# Design review: a minibinder against Q9ZU90

The site on the target, UniProt Q9ZU90, poses a problem of mixed chemistry. Its helices and loops carry aliphatic and aromatic side chains interspersed with serines, arginines and glutamates. A binder, here a helical minibinder of 100 residues, has to cover nonpolar surface while accommodating polar groups that would otherwise face water.

Target sequence: MKTELEEEEEEEWRSVHEVLLIVLPYLHSLFELLSMIRVSRSLRDAIRDETALWTKLVIEPPLSSRLTDDILSEFSSKSAGKLKTLILRQCLMVTNKGLRRVVDANPLITKIIVPGCSGLTPEGIMECVESLSKNNHKLETLHINGVNGFTKQHLSALYTYLSSEGTIDLEVCPKCDEVRMIPSCSRESCNQKQRKCRGCWLCIPRCAECAVCLVGSDTESQEAACGNDDVLCLECWLVLPKCRFCNKPYCTNHSSRRHEIAITDAASRPSFECEACYYRAGTNPYEVDYQI

Starting binder: TDQERINDYMQEANELQDEGNYELAVLMFFLAIFISREHNDKTMVAQIYNRLATLMSQMGNHELAIWWYRFALDVATELGDQETIQDVRDELERIKSQHE

In silico complex, binder last:
Amino acid sequence: MKTELEEEEEEEWRSVHEVLLIVLPYLHSLFELLSMIRVSRSLRDAIRDETALWTKLVIEPPLSSRLTDDILSEFSSKSAGKLKTLILRQCLMVTNKGLRRVVDANPLITKIIVPGCSGLTPEGIMECVESLSKNNHKLETLHINGVNGFTKQHLSALYTYLSSEGTIDLEVCPKCDEVRMIPSCSRESCNQKQRKCRGCWLCIPRCAECAVCLVGSDTESQEAACGNDDVLCLECWLVLPKCRFCNKPYCTNHSSRRHEIAITDAASRPSFECEACYYRAGTNPYEVDYQI
Amino acid sequence: TDQERINDYMQEANELQDEGNYELAVLMFFLAIFISREHNDKTMVAQIYNRLATLMSQMGNHELAIWWYRFALDVATELGDQETIQDVRDELERIKSQHE
């Protein structure tokens, strides 16, 4: 028979469900959830049965590249209509129809965060937001950067559906008068209102990694491997890992595009090949005998 | 302090992993990683990613292990942490040899 002290110690450290409840508020992404599900049937069953877990759905790389409208509907159905926060990062296969299904099934959504979901359109976003408003419901957060084609009229209409303190991550760029995301600049001189670097990514050259502006006589830009003429400040360029062939780095957001070079002996340093160099070679120049 | 909490969670997770209590070990690693992320402690984040990958590999889930190792490698490379980079490469090679 165990003593009361031994029983208290076992209860403190051995209740998987109690620890899971402590962990739940801090889960960041679906990938973390899927990892826990694959540990044991007990953990899978506890996660499946915990409805509070499913009020927030976060899908981001690497899983975002596999997310279709049907898969999105399957995962969102686990909330049983109680979903409040939907975060889809770079979910290129999600369409207006898929987003609309989730919104229609989840009238309590207050946060829609869909950066880089290029399969969505302004009209699709408007329909989703209008659908939510029909239930006397006010959206608190709408992050739609990466959805092309928003106009001032769209932006004005969207604000009528938000709560009084609601936010949209787009605004009218003071330089080009287009609806764009306007990044914050962390340079001290810009924070003190002594620089006029307020503008979108197209109007103000910025570091793709840290978003500091690259205007002014003392700033130099460095070419990134990311494409689309992305540039980096010298500080970020110096610390970011470089392609073995062209010596250009990916920014952190594009680091998944690295082609890892096979490690065939323990003395080899880790390195990668960027997409441009990988496809330009025609053959893998690092392919050697894989036998050790 | 939060640093002491991280260290305690990591020590407990390692002990639970050695005992084969993978359920609690994973949860302790996640507790450590959430605090580490809030403090922007990228060195600790890379270490925890590496430990999660090792745990997934021990359980035979090599797909998830490779993804956690890739996350660890990304952070360690950003930091220039050659020791962690080498540890991750060693573990990836071990997975290849066991899978073949």
């Amino acid at each position: 028979m165990k003593t009361e002290l031994e029983e208290e110690e076992e209860e403190e450290w051995r209740s998987v469900h109690e620890v899971l409840l402590i962990v739940l508020p801090y889960l960041h992404s679906l990938f973390e959830l899927l990892s826990m599900i694959r540990v044991s049937r007990s953990l899978r069953d506890a996660i499946r049965d915990e409805t509070a877990l499913w009020t927030k759905l976060v899908i981001e790389p690497p899983l975002s590249s596999r997310l279709t409208d049907d898969i999105l509907s399957e995962f969102s159905s686990k909330s049983a209509g109680k979903l409040k926060t939907l975060i889809l990062r770079q979910c290129l296969m999600v369409t207006n129809k898929g987003l609309r299904r989730v919104v229609d099934a989840n009238p309590l959504i207050t946060k829609i965060i869909v950066p880089g979901c290029s399969g969505l359109t302004p009209e699709g976003i408007m329909e989703c937001v209008e659908s939510l408003s029909k239930n006397n419901h006010k959206l608190e957060t709408l992050h739609i950067n990466g959805v092309n084609g928003f106009t001032k009229q769209h932006l004005s209409a969207l604000y009528t559906y938000l709560s009084s303190e609601g936010t949209i991550d787009l605004e009218v760029c003071p330089k080009c008068d287009e609806v764009r995301m306007i990044p914050s600049c962390s340079r001290e001189s810009c924070n003190q209102k002594q620089r006029k670097c307020r503008g979108c990514w197209l109007c103000i050259p910025r570091c793709a990694e840290c978003a500091v502006c690259l205007v002014g006589s003392d700033t130099e830009s460095q070419e990134a491997a990311c494409g689309n003429d992305d540039v980096l400040c010298l500080e970020c360029w110096l610390v970011l890992p470089k392609c073995r062939f062209c010596n250009k780095p990916y920014c952190t957001n594009h680091s998944s595009r690295r082609h890892e070079i096979a490690i065939t002996d323990a003395a080899s340093r880790p390195s990668f090949e960027c997409e441009a160099c990988y496809y330009r070679a025609g053959t893998n120049p690092y392919e050697v005998d894989y036998q050790i | 302090t939060d640093q002491e909490r991280i260290n305690d969670y990591m020590q407990e997770a390692n002990e639970l992993q050695d005992e084969g209590n993978y359920e609690l070990a994973v949860l302790m690693f996640f507790l450590a990683i959430f605090i580490s992320r809030e403090h922007n402690d990228k060195t600790m984040v890379a270490q925890i990613y590496n430990r999660l990958a090792t745990l997934m590999s021990q359980m035979g889930n090599h797909e998830l292990a490779i993804w956690w190792y890739r996350f660890a490698l990304d952070v360690a490379t950003e930091l220039g942490d050659q020791e962690t980079i080498q540890d991750v490469r060693d573990e990836l090679e071990r997975i290849k040899s066991q899978h073949e």

Each effect reflects how a structure prediction model rates the interface, so structures and outcomes alike are computed, not measured. Mutations are always in the binder, and each variant is compared with its parent, the best design up to that point.

## 1. M56F+D74Y

M56 lies in helix 3 and D74 in helix 4. The starting design cannot be placed reliably on the target, so neither has contacts to describe.

The pair is expected to enhance affinity and becomes the parent. F56 rests against target S35 and V39, and Y74 against target P61 and P62. Added aromatic surface plausibly helps the binder settle, although this variant cannot tell the two mutations apart.

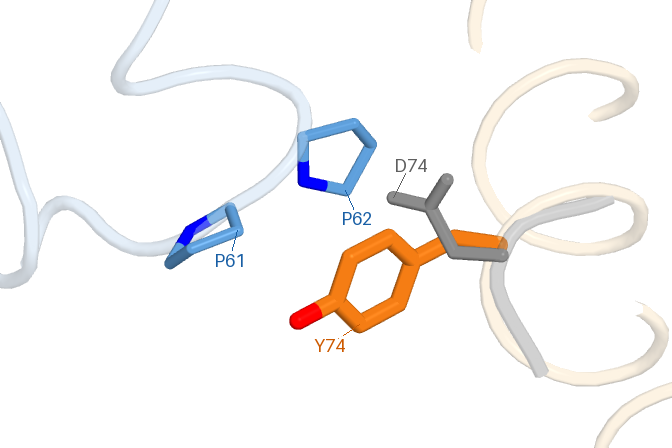
D74Y beside target P61 and P62, with the old binder laid onto the new pose and the old side chain gray, the new one orange and target residues blue. Here and below, any dashes link polar atoms that lie close in one sampled model; the text follows the consensus of the predictions, so the two can differ.

## 2. Y74D

This mutation returns aspartate to helix 4 in place of the ring lying on target P61 and P62.

Predicted affinity is about the same, and the parent stays. D74 only grazes target S256, the binder shifts, and its contacts with target E32, T252 and S255 disappear. Since the tyrosine is dispensable, F56 probably accounts for the earlier gain.

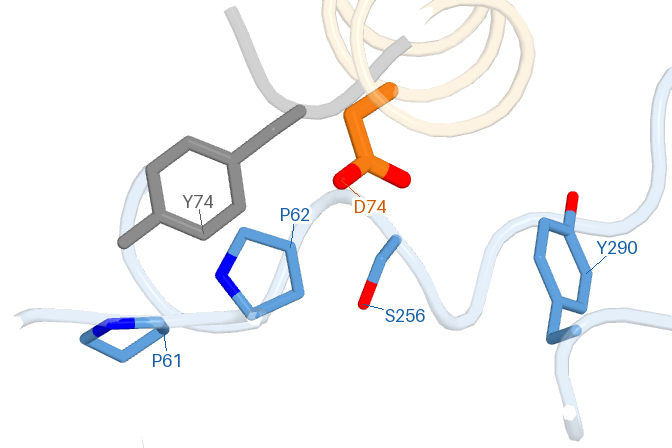
Y74D with target P61, P62, S256 and Y290.

## 3. Y74D+T77D

Both positions are in helix 4, where Y74 covers target P61 and P62 and T77 makes a backbone hydrogen bond to target S255.

The result is a better predicted binder, and both mutations carry forward. D74 has no lasting contact, while D77 makes a backbone hydrogen bond to target R258. Y74D alone is neutral, which points to T77D. Attraction to the arginine may outweigh repulsion from nearby target E260, though a backbone bond does not itself require aspartate.

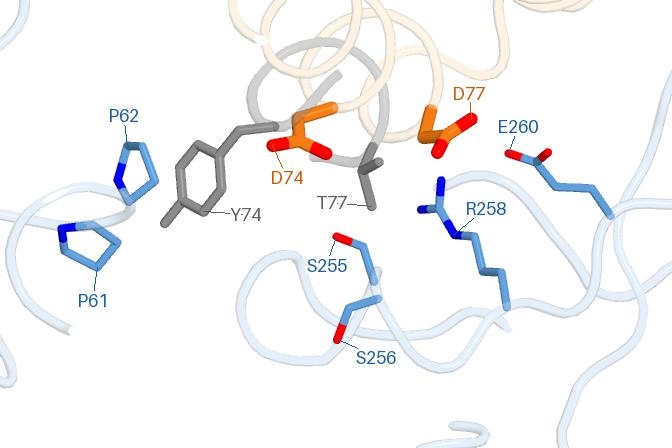
Y74D+T77D with target P61, P62, S255, R258 and E260.

## 4. Q82V

Q82, in helix 5, leans on target R269 and P270. Valine is shorter and nonpolar.

Little change in affinity is expected, so the parent is kept. V82 touches the same residues, suggesting that the amide adds little. Binder F34 gains contact with target V23 and L27, while binder E23 approaches the like charge of target E12.

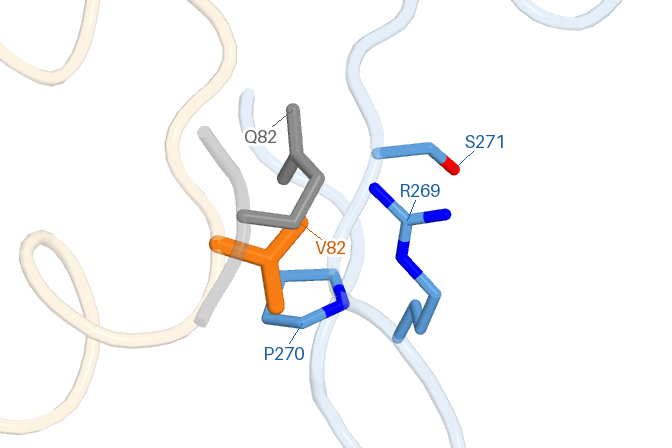
Q82V with target R269, P270 and S271.

## 5. F71W+D77T

In helix 4, F71 sits against target F31 and P62, and D77 has its backbone bond to target R258.

The variant is predicted to bind about as well as the parent and is set aside. W71 keeps the same partners, and T77 only brushes target P241 and R258. The larger ring appears to find nothing new, although opposing effects of the two mutations could cancel.

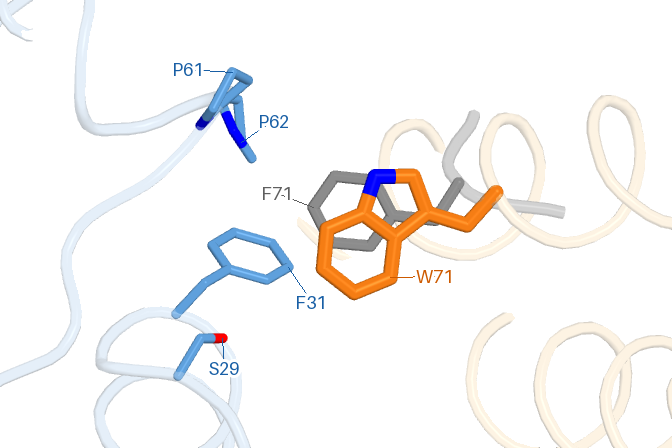
F71W with target S29, F31, P61 and P62.

## 6. F30R+F56T

F30 in helix 2 contacts target E32 and M36, while F56 in helix 3 contacts neighboring target S35 and V39.

This is a far poorer predicted binder, and the parent stands. No reliable binding arrangement remains. Arginine might in principle pair with target E32, but removing both rings probably strips away central nonpolar packing. The loss cannot be assigned to either mutation alone.

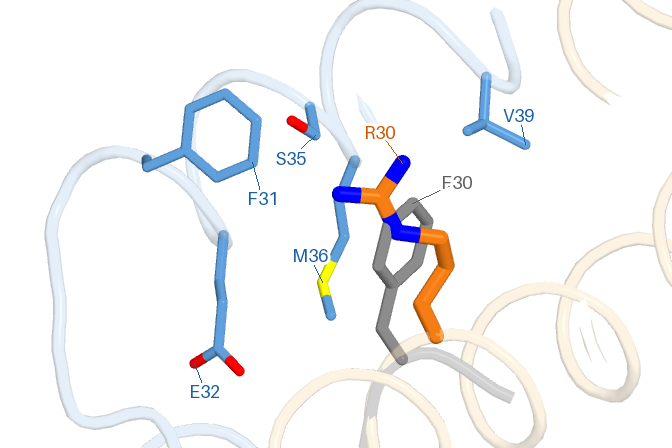
F30R with target F31, E32, S35, M36 and V39, the old binder laid onto the new pose.

## 7. F30M+D77T

Methionine replaces the helix 2 ring on target E32 and M36, and threonine replaces the aspartate beside target R258.

Together they are expected to reduce affinity, and neither is kept. M30 retains the ring's partners, T77 meets target P241, and the binder shifts, adding contacts with target S35 and L43. A flexible chain may support this surface less well than a flat ring. D77T could also contribute, since it undoes the mutation favored in variant 3.

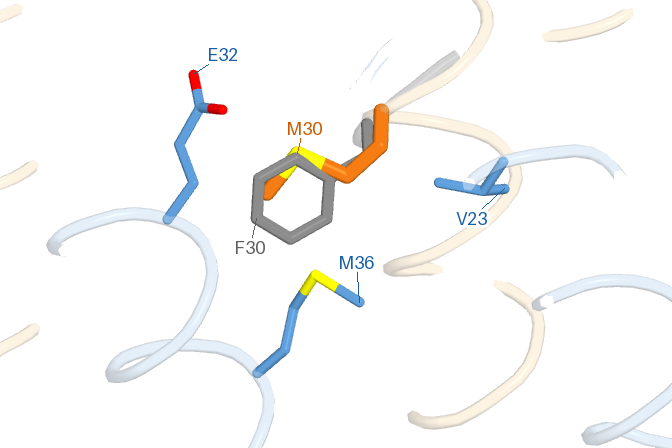
F30M with target V23, E32 and M36.

## 8. L64F+D77T

L64, early in helix 4, touches target F31 and R38. Farther along, D77 has its backbone bond to target R258.

This combination is a better predicted binder and becomes the parent. F64 keeps the leucine's partners and also reaches target L34 and S35, while binder W68 gains contact with target E32. T77 lies against target R258 and preserves the backbone bond. Fuller coverage of the target helix by F64 is a plausible explanation, though it is not tested alone.

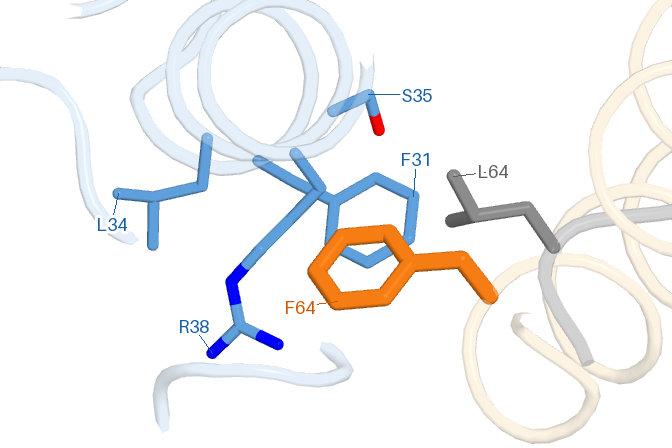
L64F with target F31, L34, S35 and R38.

## 9. F64L+Q82I

F64 spans target F31, L34, S35 and R38, and Q82 in helix 5 touches target P270.

The mutations are expected to reduce affinity and are dropped. L64 no longer reaches target L34 or S35, and binder W68 leaves target E32. I82 contacts target R269 and P270, as valine does in the neutral variant 4, so the missing ring is the likelier cause.

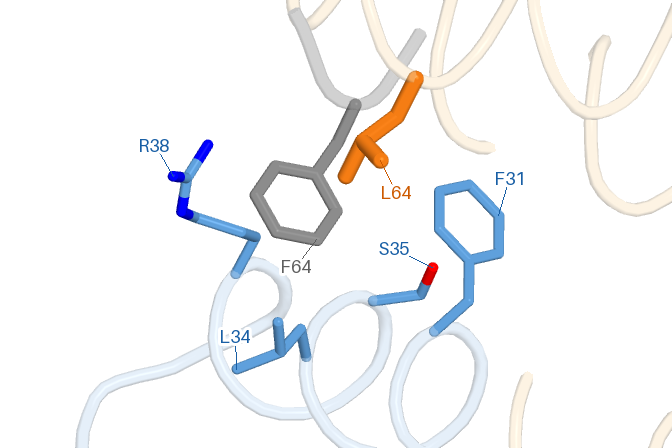
F64L with target F31, L34, S35 and R38.

## 10. F64L+R70L

Leucine again replaces the ring on target F31, L34, S35 and R38. It also replaces R70, a helix 4 residue with no persistent target contact.

A poorer predicted binder results, leaving the parent in place. L70 finds target Y290, but L64 covers only target F31 and R38. The salt bridge from binder E63 to target R66 is lost, as is packing by binder F30 on target L27 and binder W68 on target E32. Either mutation may contribute.

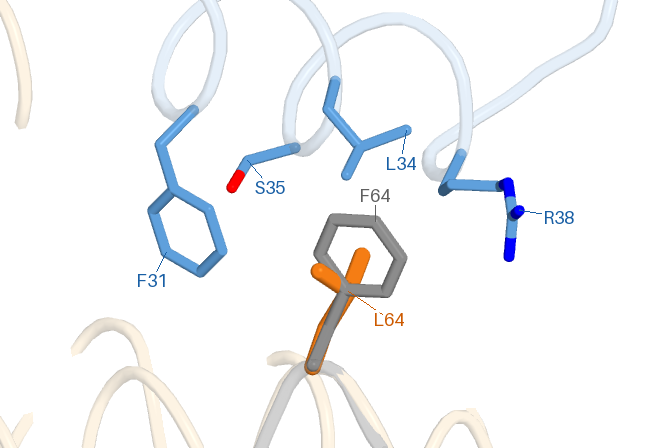
F64L beside target F31, L34, S35 and R38.

## 11. E38Y+F64L

Binder E38, in helix 2, has no regular partner on the target, whereas F64 covers the patch from target F31 to R38.

This variant is also expected to reduce affinity and is not retained. Y38 remains unengaged, and L64 again misses target L34 and S35. With binder position 38 out of contact in both forms, this is the clearest suggestion that the ring at 64 matters.

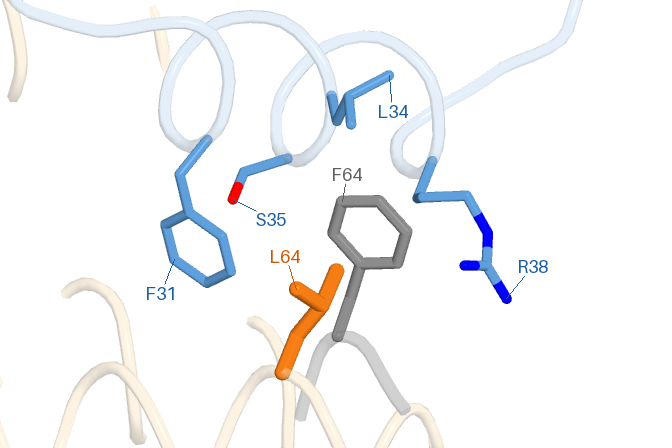
F64L and target residues F31, L34, S35 and R38.

## 12. F64L+Q86F

The same exchange on the target F31 to R38 patch accompanies a mutation at Q86 in helix 5, which skims target A262 and I263.

The variant is a poorer predicted binder, so the parent remains. F86 makes no sustained contact, L64 has its smaller footprint, and binder W68 loses target E32. Losses with several different companion mutations implicate the shared F64L.

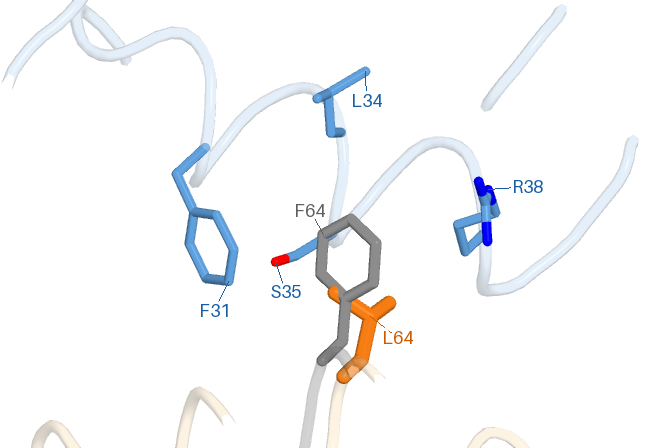
F64L shown against target F31, L34, S35 and R38.

## 13. N61E+F71L+G80D

N61, in the loop before helix 4, only grazes target R38. F71 lies on target F31 and P62, and G80, in the following loop, has no stable contact.

The combination is expected to enhance affinity, and all three mutations enter the parent. E61 forms a salt bridge with target R38. D80 forms another with target R258 and touches target P241. L71 keeps the ring's partners, and binder W67 gains contact with target R66. Charge pairing at the ends of helix 4 is a reasonable explanation, but no single mutation is isolated.

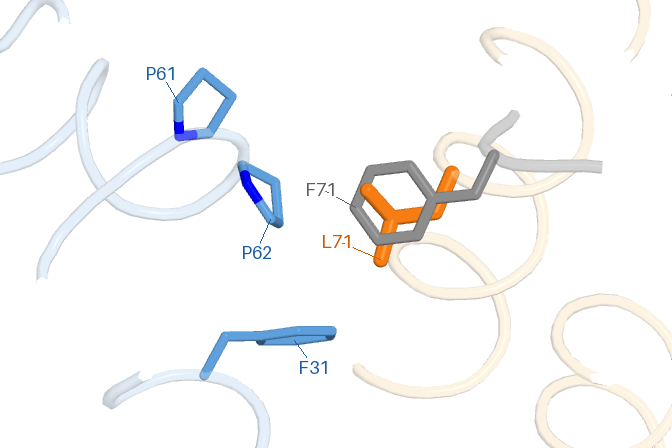
F71L with target F31, P61 and P62.

## 14. D8E+D80G

D8 in helix 1 makes no consistent contact, while the loop residue D80 touches target P241 and pairs with target R258.

Predicted affinity is essentially unchanged, and the parent is kept. E8 stays unengaged, and G80 loses the salt bridge, barely reaching target P241. That bridge therefore seems dispensable, although new helix 2 contacts with target W13, M36 and L43 may compensate.

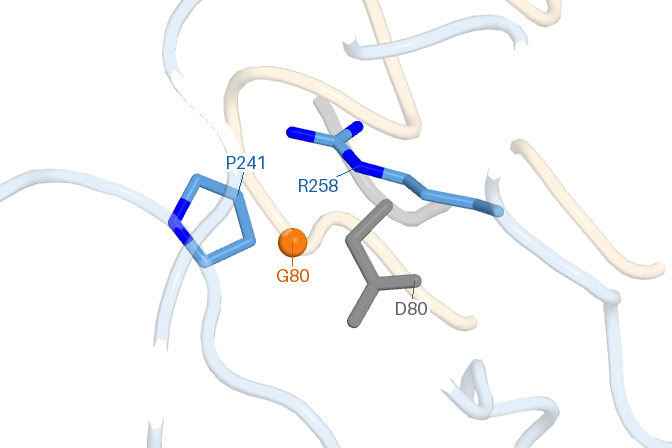
D80G with target P241 and R258.

## 15. W67Y

W67, in helix 4, lies across target F31, P62 and R66.

Tyrosine gives a comparable predicted binder and is not carried forward. Y67 still contacts target F31 and P62 and hydrogen bonds to target R66, which loses its salt bridge to binder E63. Either ring appears adequate, perhaps with one polar interaction standing in for another.

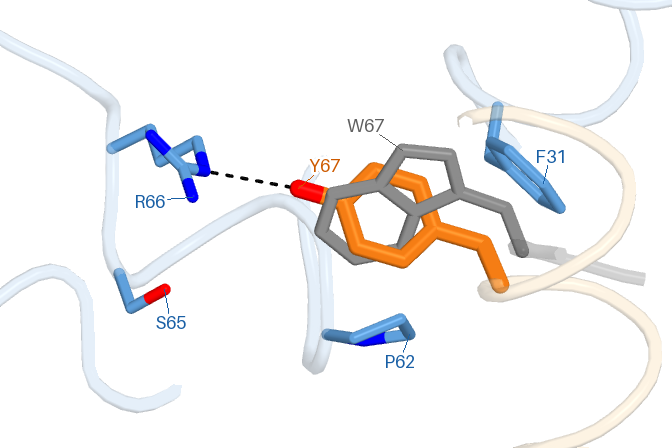
W67Y with target F31, P62, S65 and R66.

## 16. E23L

E23, in helix 2, fits against target V16, S40 and L43 and hydrogen bonds to that serine.

Leucine is expected to reduce affinity sharply and is rejected. L23 keeps those neighbors and adds target W13 and V39, but cannot make the hydrogen bond. Binder L27 loses target V23, and helix 1 picks up contacts with target M1 and T3. The bond to target S40 may hold helix 2 in register, a role that extra nonpolar contact apparently cannot fill.

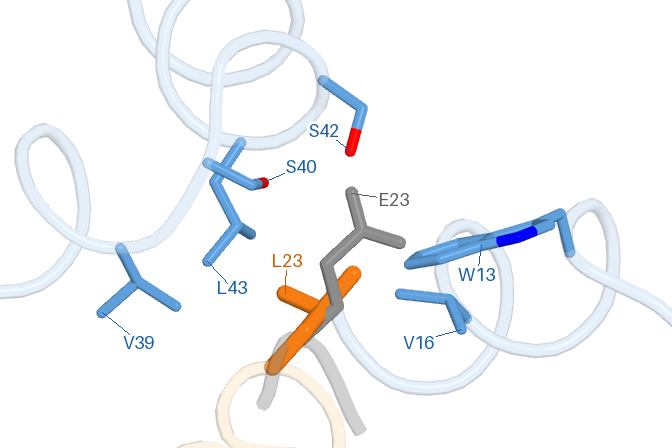
E23L with target W13, V16, V39, S40, S42 and L43.

## The resulting design

Variant 13 is the best overall, differing from the start by M56F+N61E+L64F+F71L+G80D. It is a far better predicted binder than the starting design, with a confidently modelled interface.

Final binder: TDQERINDYMQEANELQDEGNYELAVLMFFLAIFISREHNDKTMVAQIYNRLATLFSQMGEHEFAIWWYRLALDVATELDDQETIQDVRDELERIKSQHE

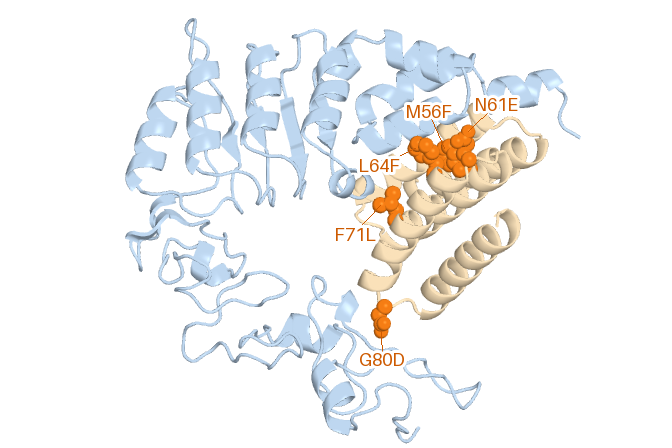
The final complex, with the target pale blue, the binder pale orange and side chains that differ from the start as orange spheres.

## What this target wants

The predictions favor aromatic coverage of the target helix from F31 to V39. Phenylalanine at binder positions 56 and 64 has the strongest support. F30 is also worth keeping, though it is tested only in paired mutations. Binder L27 and W68 contribute to the modelled interface but are never varied.

Among polar positions, the predictions most clearly favor binder E23, with its hydrogen bond to target S40. Acidic residues at binder 61 and 80 complement target R38 and R258, but the benefit of E61 is not isolated and D80 appears optional. There is latitude at binder 67 (tryptophan or tyrosine), 74 (tyrosine or aspartate) and 82 (glutamine or valine), and probably among large nonpolar residues at 71.

The predictions argue against replacing binder F30 and F56 together with polar residues, shrinking F64 to leucine, or trading the hydrogen bond of E23 for more hydrophobic contact.